Biochemist: The target is IscA from Bacillota, an iron-binding protein of Fe-S cluster assembly, and the binder is an antibody Fv.

Target sequence: MIVITEKAINFLNKKGRREVIIEYPEYRASCECAFVQVPEIFAKKPKTEENYCKTVVDGVEVFLSKQVALPAENDVTIDLDSFLGIKSLTVSGFKSED

Starting heavy chain (HC) and light chain (LC): VH: QVQLVQSGAEVKKPGSSVKVSCKASGGSYGLTVRSWVRQAPGQGLEWMGWIIPETGTTNYAQKFQGRVIITADESSNTAYMELNSLKSEDTAVYYCAKYTRVVTVIDGRFRYEQTAIWGQGTMVTVSS VL: DIVLTQTPLSLPVSLGDQASISCRSSQSILDDDGDNELHWYLQKPGQSPKLLIYKASNRASGVPDRFSGSGSGTDFTLKISRVEAEDLGVYFCSQTDSKPVFTFGAGTKLELK

Predicted starting complex, target first:
């Protein structure tokens, strides 16, 4: 199940956004070393919906990439993190192997 | 391991400008901020400004607004700080710092953490 | 403008002592989302500063667990459970507000008696 915290909803409302994407980011060309792929969240609308499963959580359209597996035993949480006063969405609850 | 290497010490006359470089070794996977902080001899730390290299977004301390220009070159992984209209009070060690939000794995789950790495410092002396 | 006041300015200790350093903000830095952007640095003699604690209580990578941070709003504390020789130097607190703008405290010198 996907849950979204109140502070993440408030952040999206302040930005005038109602859509988020959860997906594996593209490989970064500046590092050719193997690194762990982790799902990330972006406050944007997908260009096309064909590779996503759409759900609505507390009035937010969540576009989950078909390549991202939801865990069966716990919730996935959309939350807000602060980095040097810069606010951004985070997503947690995924396991490292998939 | 990531290191920040700054350009060498400089001696400047009042009214001139200085541009200090800060090259990072190694890549980064997360949101990154490059920050500049100075320290006058025997004094504390004074923040000057920062840049988000990915977007070019900058923010400057009010004291330096109009005199400082912070830039970044993503292709060379280098940030720059230029301070204009130098005065003797600008004599200090100038530090760059790189802050990164990273993802780590703890107990088989992903966690967000923050890191910071500082350069070795660049002494800038302003004297007649 | 936010002012950070550190106390004490000098803290003489013996190795193995517990040490406690205070940072007080002129106004609350607890934001609407429950974040305190209050950070602690150590500057060892002749070295650049090193991040110890971010967001009041989170240890940076590689920082020993004898360092702990606490507090919220206006009052923040850095504790060292057992001071070692490598811990000597000047400790700075720092904050980032929502603009964002950084400020630093004046520093606390941890030194041998």
């Amino acid at each position: 199940m996907i849950v979204i915290t109140e502070k993440a909803i408030n952040f999206l409302n302040k930005k005038g956004r109602r859509e988020v994407i959860i997906e594996y980011p593209e490989y970064r060309a500046s590092c050719e070393c193997a690194f762990v792929q982790v799902p990330e969240i972006f406050a944007k609308k997908p260009k096309t919906e064909e590779n996503y499963c759409k759900t609505v959580v507390d009035g937010v359209e969540v576009f989950l990439s078909k390549q991202v597996a939801l865990p069966a035993e716990n919730d996935v949480t959309i939350d807000l993190d602060s980095f040097l006063g810069i606010k951004s969405l985070t997503v947690s609850g995924f396991k490292s192997e998939d | 391991q990531v290191q920040l290497v700054q350009s060498g010490a400089e001696v400047k006359k009042p009214g001139s400008s200085v541009k200090v470089s800060c090259k990072a070794s190694g890549g980064s996977y997360g949101l990154t901020v490059r920050s500049w902080v100075r320290q006058a001899p025997g004094q504390g730390l004074e923040w000057m400004g920062w840049i988000i290299p990915e977007t070019g977004t900058t923010n400057y301390a009010q004291k330096f607004q109009g005199r400082v220009i912070i830039t970044a070159d993503e292709s060379s992984n280098t940030a720059y700080m230029e301070l204009n209209s130098l005065k003797s009070e600008d004599t200090a060690v100038y530090y760059c710092a790189k802050y990164t939000r990273v993802v780590t794995v703890i107990d088989g789950r992903f966690r967000y953490e923050q890191t910071a790495i500082w350069g070795q410092g660049t002494m800038v002396t302003v004297s007649s | 403008d936010i002012v950070l006041t550190q106390t004490p300015l000098s803290l003489p200790v013996s190795l193995g002592d517990q040490a406690s350093i205070s940072c007080r903000s002129s106004q609350s830095i607890l934001d609407d989302d429950g974040d305190n952007e209050l950070h602690w640095y150590l500057q060892k003699p002749g070295q650049s500063p090193k991040l110890l604690i971010y967001k009041a209580s989170n240890r940076a990578s590689g920082v020993p667990d004898r360092f702990s941070g606490s507090g919220s709003g206006t009052d923040f504390t850095l504790k060292i459970s057992r001071v070692e020789a490598e811990d000597l130097g000047v400790y700075f607190c720092s904050q980032t507000d929502s603009k964002p703008v950084f400020t630093f405290g004046a520093g606390t010198k941890l030194e041998l008696k």

Where does it sit?

Structural biologist: Mainly around the target's Phe83, Leu84 and Ile86, flanked by the charged Asp81 and Lys87, with HC CDR3 reaching toward Ser96. All structures and outcomes here are predicted, and none is measured. Numbering runs sequentially along each chain. Binder residues carry HC or LC; the rest are the target's.

Biochemist: The starting design is the current lead. True or false: HC Gly30Val with LC Asp31Ser strengthens predicted binding.

Structural biologist: False; it gets weaker. HC Val30 only grazes Glu40, while LC Ser31 gives up the aspartate's salt bridge to Lys87. That lost charge pair is a plausible cause, though the substitutions come together.

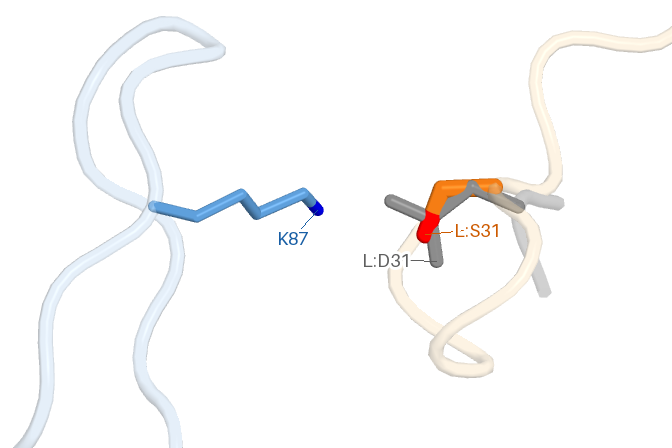
LC Asp31Ser beside Lys87, with the old side chain gray, the new one orange and target residues blue. These views use one predicted model apiece and draw its polar contacts as dashes; some don't hold up in repeat predictions, and the text doesn't count them.

Biochemist: Is complex formation favored or disfavored by HC Gly108Val with LC Lys55His?

Structural biologist: Disfavored, in the model. HC Val108 leans against Lys95 but loses the glycine's hydrogen bonds to Ser96. LC His55, shorter and mostly neutral, drops the salt bridge to Asp81. Either loss could matter.

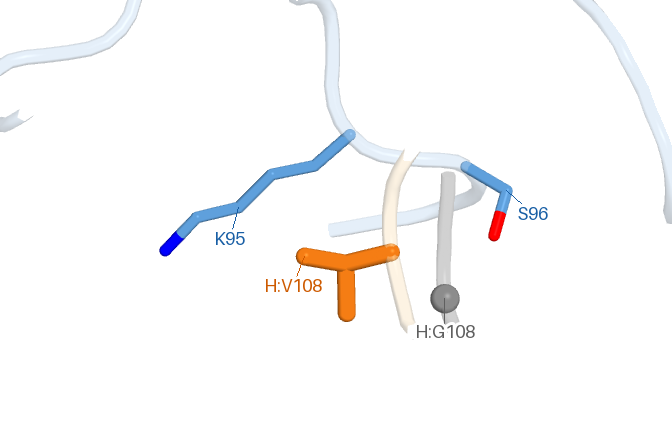
HC Gly108Val with Lys95 and Ser96.

Biochemist: Is the HC Gly30Asp design worse at binding than the current lead?

Structural biologist: No, it is predicted to be equivalent. The glycine has no steady contact. The aspartate sits near the like-charged Glu40, but HC Glu54 gains a salt bridge to Arg28, perhaps offsetting the repulsion.

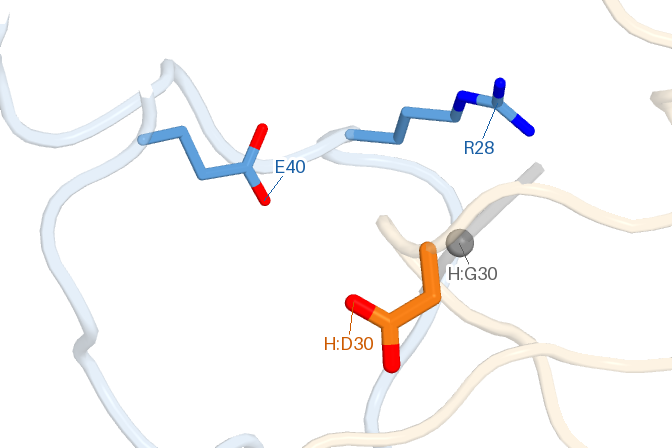
HC Gly30Asp with Arg28 and Glu40.

Biochemist: How would you tag HC Tyr29Pro with LC Asp35Asn: better, worse or tie?

Structural biologist: A predicted tie. HC Pro29 rests against Phe35 as the tyrosine does. LC Asn35 stays beside Ser82 but loses the salt bridge to Lys87, so that charge pair seems dispensable.

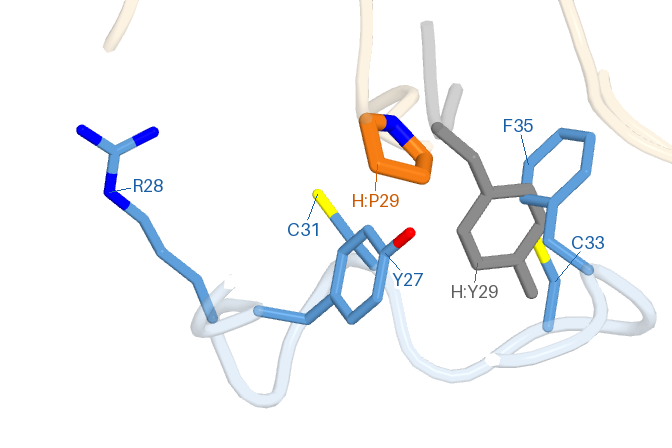
HC Tyr29Pro near Tyr27, Arg28 and Phe35.

Biochemist: What's the binding verdict on LC Glu37Tyr?

Structural biologist: Unfavorable: weaker predicted binding. Both side chains hydrogen-bond to Ser82, but only glutamate also bonds to the backbone of Leu84 and Gly85. A carboxylate suits the exposed backbone NH groups of a turn, and a ring lying against them is probably a poor substitute.

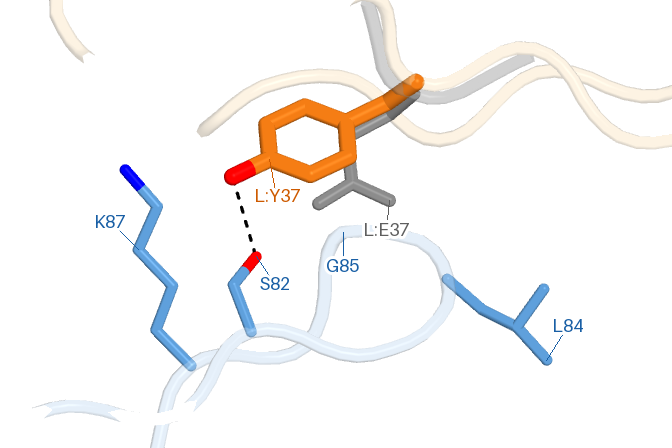
LC Glu37Tyr with Ser82, Leu84 and Gly85, the old binder laid onto the new pose.

Biochemist: What's the binding outcome of HC Phe110Ser with LC Asp33Gln?

Structural biologist: No meaningful shift is predicted. HC Phe110 covers Val36, Val38, Pro39 and Phe94 through Ser96, whereas serine only brushes Val38 and Phe94. LC Gln33 keeps its contacts with Lys7 and Leu80 but trades the Lys87 salt bridge for simple packing. The contacts don't explain why so much loss costs so little.

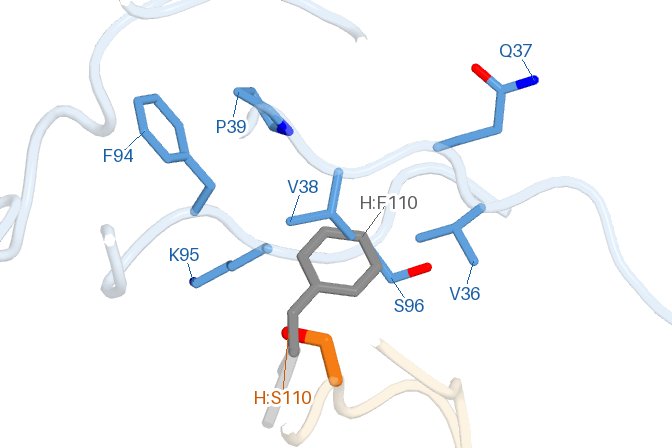
HC Phe110Ser with Val36, Val38, Pro39 and Phe94.

Biochemist: True or false: combining HC Leu31Ile, Gly108Glu and Phe110Tyr with LC Lys55Tyr improves predicted binding.

Structural biologist: False; binding weakens. HC Ile31 loses Ile86, HC Tyr110 loses Pro39, and HC Glu108 keeps only part of the bonding to Ser96. LC Tyr55 adds hydrogen bonds around Ser82 through Leu84 but forfeits the Asp81 salt bridge. Both designs replacing that lysine fare worse, although neither isolates it.

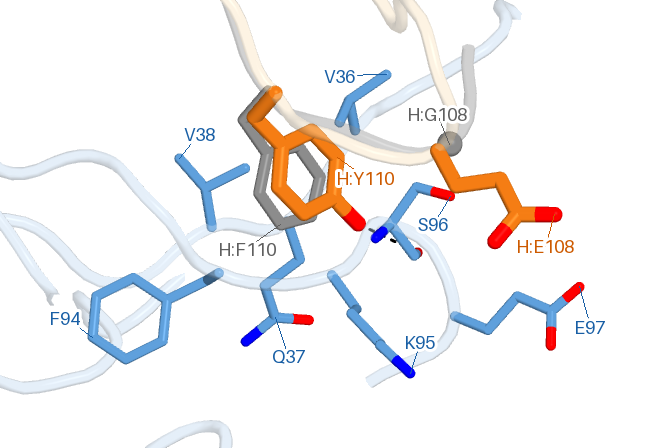
HC Phe110Tyr and Gly108Glu with Val38, Phe94, Lys95 and Ser96.

Biochemist: Do HC Ile52Leu, Tyr99Glu and Gln114Ala with LC Asp33Gly favor or disfavor the complex?

Structural biologist: They strongly disfavor it in the prediction, and the binder cannot be placed reliably, so the new contacts are unknown. In the current lead, HC Ile52 touches Ile86, HC Tyr99 and HC Gln114 meet Phe83, and LC Asp33 pairs with Lys87. Putting a charge where HC Tyr99 lies against the greasy Phe83 and Leu84 is one suspect.

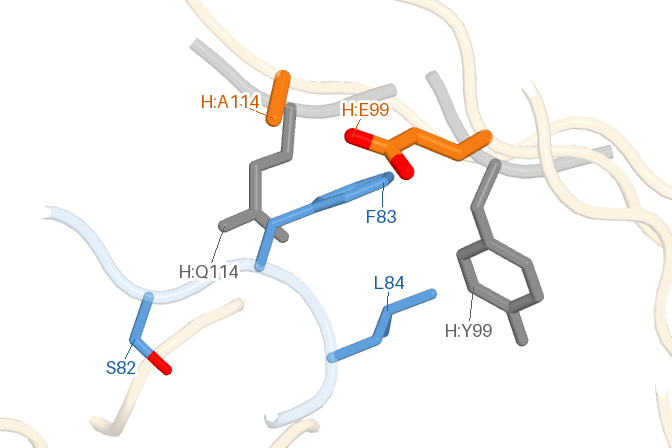
HC Tyr99Glu and Gln114Ala near Ser82, Phe83 and Leu84, the variant laid onto the earlier design's pose.

Biochemist: Take HC Gly108Ala and Arg109Tyr with LC Asp33Arg and Glu37Pro. Is that worse than the current lead?

Structural biologist: Yes, it is predicted to be worse. HC Ala108 keeps the backbone pairing with Ser96, while HC Tyr109 lies against Gly93 and Lys95 without the arginine's hydrogen bonds. LC Arg33 switches from Lys87 to Asp79 and Asp81. LC Pro37 loses the glutamate's whole hold on the Leu84 turn, which I suspect matters.

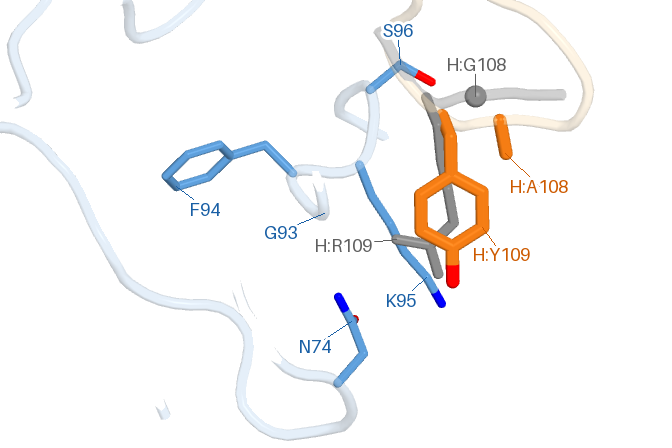
HC Arg109Tyr and Gly108Ala with Asn74, Gly93, Lys95 and Ser96.

Biochemist: Better, worse or tie for HC Arg101Lys, Arg109Leu and Tyr112Gly with LC Glu37Val?

Structural biologist: Far worse, by prediction. HC Lys101 keeps the Asp81 salt bridge but loses Ser88 and Phe83. HC Leu109 retains only Lys95, HC Gly112 leaves Thr90, and LC Val37 cannot hydrogen-bond to the turn. The losses are too widespread to blame on one substitution.

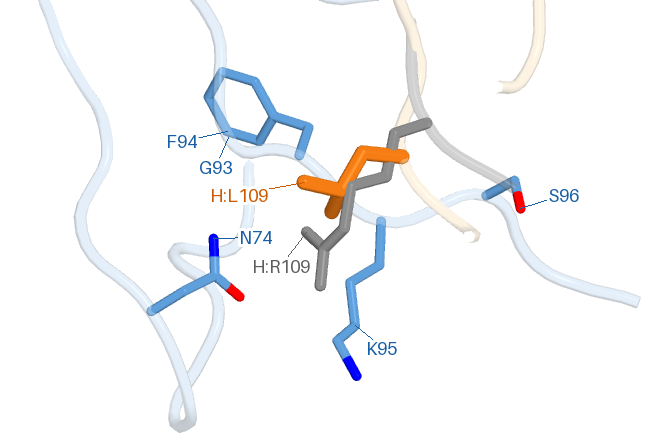
HC Arg109Leu with Asn74, Gly93 and Lys95.

Biochemist: And the verdict on HC Gln114Asn with LC Asp33Trp?

Structural biologist: Indifferent: no real change in predicted binding. HC Asn114 stays against Phe83 and moves its hydrogen bond from the Ser82 backbone to Asp81. LC Trp33 gives up the Lys87 salt bridge but spreads across Leu80 and the helix residues Asn10, Phe11 and Lys14. That patch apparently accommodates a large ring.

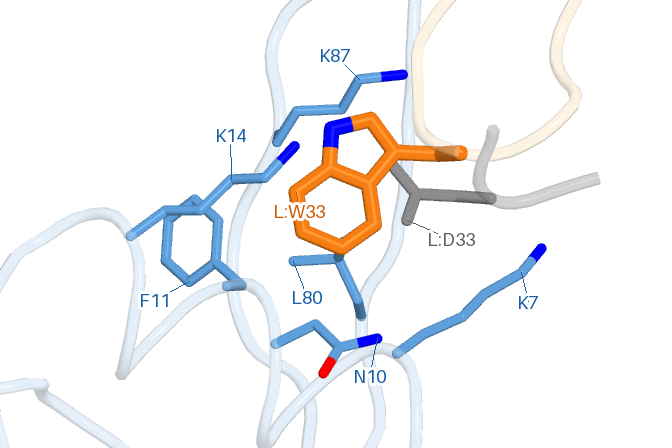
LC Asp33Trp with Asn10, Phe11, Lys14, Leu80 and Lys87.

Biochemist: What's the outcome of HC Gln114Trp alone?

Structural biologist: A predicted improvement, and it becomes the current lead. Tryptophan lies against Phe83 and hydrogen-bonds to Asp81 instead of the Ser82 backbone. Asparagine has the same partners, so the broader aromatic face may be what helps. Nearby, HC Trp50 and LC Glu37 gain backbone hydrogen bonds to Leu84 and Phe83 respectively, while LC Asp35 loses Lys87.

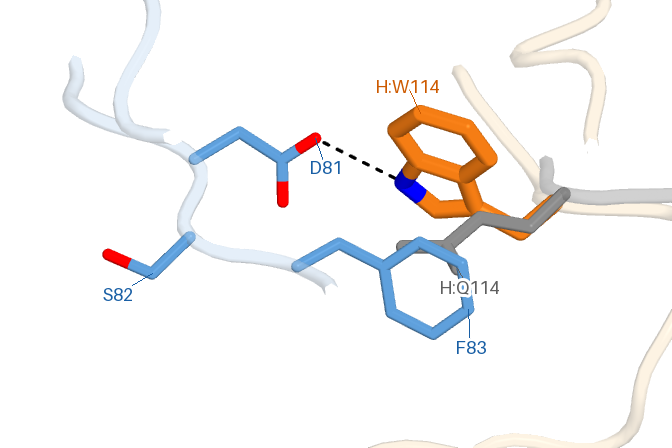
HC Gln114Trp with Asp81, Ser82 and Phe83.

Biochemist: True or false: adding HC Phe110Ser and Arg111Thr with LC Asp33Tyr and Phe102Ile strengthens predicted binding.

Structural biologist: True, and this design is now the current lead. HC Ser110 exchanges most of the ring's packing for backbone hydrogen bonds with Gly93 and Phe94. HC Thr111 skims Ser92, where arginine has no steady contact. LC Tyr33 trades the Lys87 salt bridge for the patch tryptophan reaches, and LC Ile102 stays against Leu84. The backbone pairing, absent in the earlier HC Ser110 design, may contribute, but the credit belongs to the set.

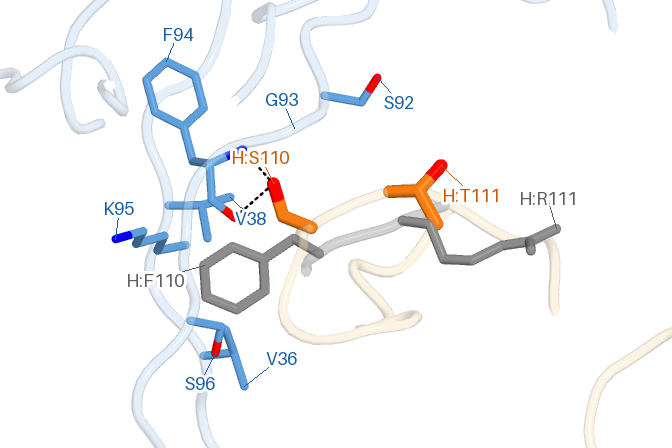
HC Phe110Ser and Arg111Thr with Val38, Ser92, Gly93 and Phe94.

Biochemist: Is the complex favored or disfavored by LC Thr96Val with LC Pro100Ser?

Structural biologist: Neither; predicted formation is unaffected. LC Val96, much like threonine in shape, still touches Leu84, and LC Ser100 has a lighter contact with Gly85 than proline does. Both positions seem tolerant of small side chains.

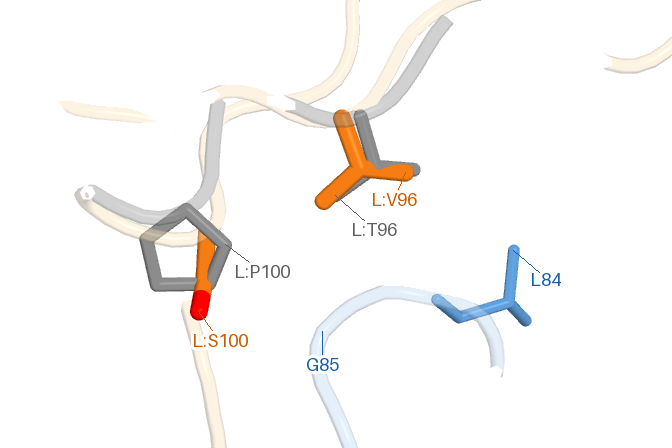
LC Thr96Val and Pro100Ser with Leu84 and Gly85.

Biochemist: Does HC Val105Asp with LC Glu37Val bind worse than the current lead?

Structural biologist: Yes, according to the model. HC Asp105 keeps the valine's contact with Ser96. LC Val37, however, loses the backbone hydrogen bonds to Phe83, Leu84 and Gly85, and LC Asp31 parts from Lys87. The missing glutamate is the likelier cause, since replacing it alone with tyrosine also hurts.

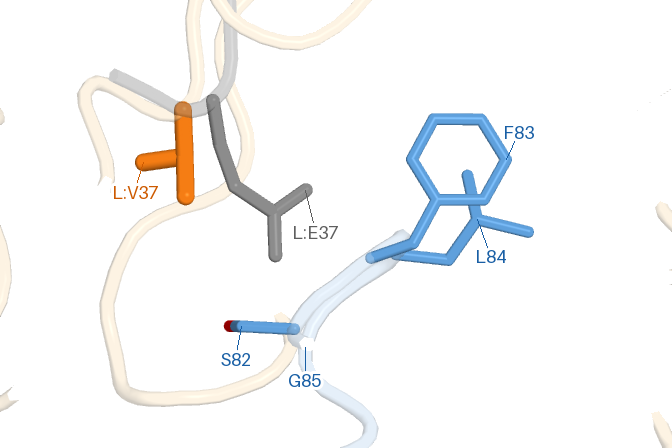
LC Glu37Val with Ser82, Phe83, Leu84 and Gly85.

Biochemist: Which tag does HC Arg101Ser get: better, worse or tie?

Structural biologist: Worse, by a large predicted margin. Arginine forms a salt bridge with Asp81, hydrogen-bonds to Ser88 and lies against Thr90. Serine manages only a hydrogen bond to Asp81, and packing around Ile86 rearranges. Charge and reach probably both count, which also fits lysine's failure to reach Ser88.

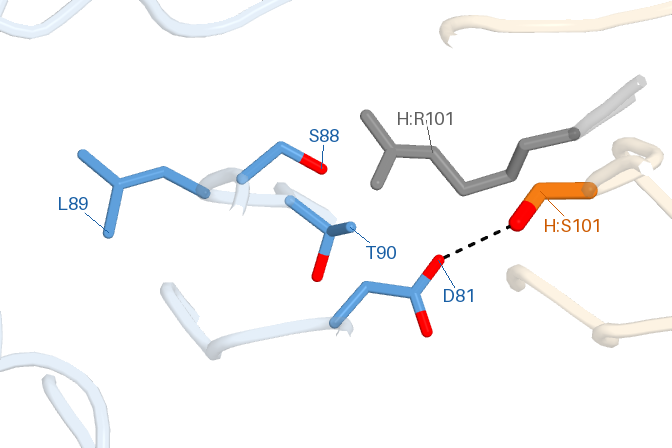
HC Arg101Ser with Asp81, Ser88 and Thr90.

Biochemist: What's the verdict on HC Gly26Thr?

Structural biologist: No real change in predicted binding. Neither residue holds a steady contact with the target, and a new contact between HC Tyr29 and Cys31 brings no evident benefit.

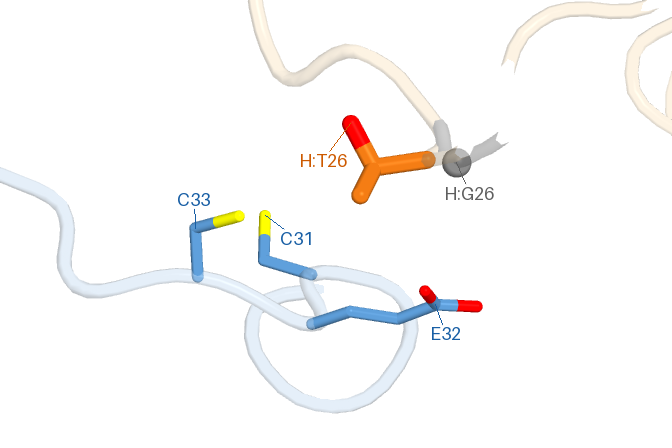
HC Gly26Thr with Cys31, Glu32 and Cys33.

Biochemist: What's the binding outcome of HC Arg109Tyr with LC Asp35Asn?

Structural biologist: An improvement in the model, so both are carried forward. HC Tyr109 keeps the packing against Asn74, Gly93 and Lys95. It gives up a Glu73 salt bridge and an Asn74 hydrogen bond, but removes a positive charge beside Lys95. LC Asn35 turns a salt bridge with Lys7 into a hydrogen bond and touches Ser82. Relieved repulsion may help, but both substitutions also appear in designs that gain nothing, so context seems to matter.

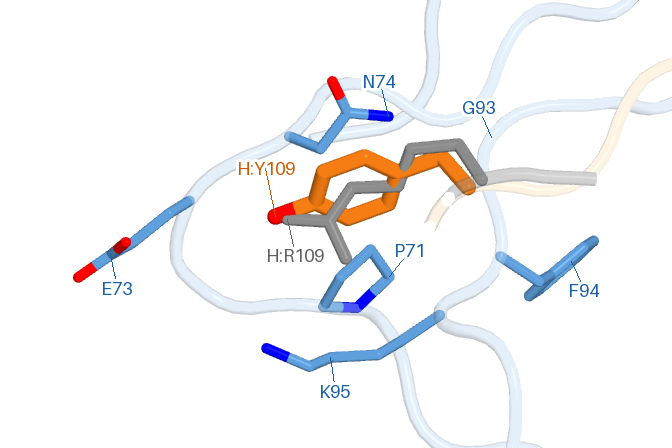
HC Arg109Tyr with Glu73, Asn74, Gly93 and Lys95.

Biochemist: Which design is best overall?

Structural biologist: That last one, with a confidently modelled interface and far better predicted binding than the start. It carries HC Arg109Tyr, Phe110Ser, Arg111Thr and Gln114Trp, plus LC Asp33Tyr, Asp35Asn and Phe102Ile.

Final sequences: VH: QVQLVQSGAEVKKPGSSVKVSCKASGGSYGLTVRSWVRQAPGQGLEWMGWIIPETGTTNYAQKFQGRVIITADESSNTAYMELNSLKSEDTAVYYCAKYTRVVTVIDGYSTYEWTAIWGQGTMVTVSS VL: DIVLTQTPLSLPVSLGDQASISCRSSQSILDDYGNNELHWYLQKPGQSPKLLIYKASNRASGVPDRFSGSGSGTDFTLKISRVEAEDLGVYFCSQTDSKPVITFGAGTKLELK

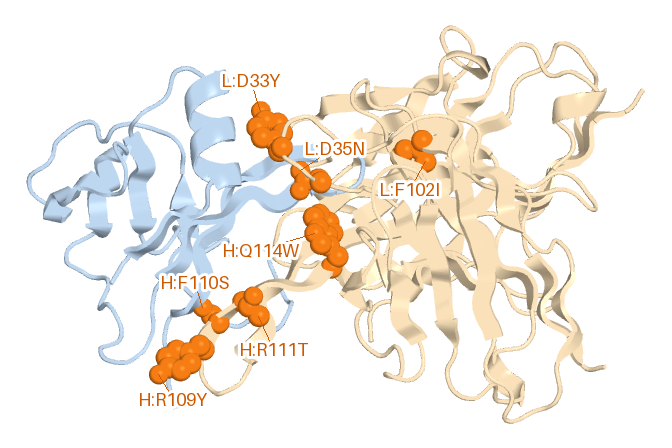
The final complex, target pale blue and binder pale orange, with side chains that differ from the start as orange spheres.

Biochemist: So what does this target want from a binder?

Structural biologist: The predictions favor nonpolar cover over Phe83, Leu84 and Ile86, held in place by polar contacts. The clearest evidence comes from single substitutions: HC 101 wants a long, positive arginine spanning Asp81 and Ser88, LC 37 a glutamate gripping the turn's backbone, and HC 114 a tryptophan against Phe83 and Asp81.

Combined substitutions suggest, less firmly, an aromatic at LC 33 against the helix, serine at HC 110 pairing with the Gly93 and Phe94 backbone, and tyrosine at HC 109 beside Lys95. They also favor keeping HC Tyr99, HC Gly108 and the salt bridges from LC Asp31 to Lys87 and LC Lys55 to Asp81.

Avoid shortening HC Arg101, replacing LC Glu37 with a ring or a nonpolar residue, and probably burying charge against Phe83 and Leu84. The changes tried at HC 26, 29 and 30 offer no predicted gain.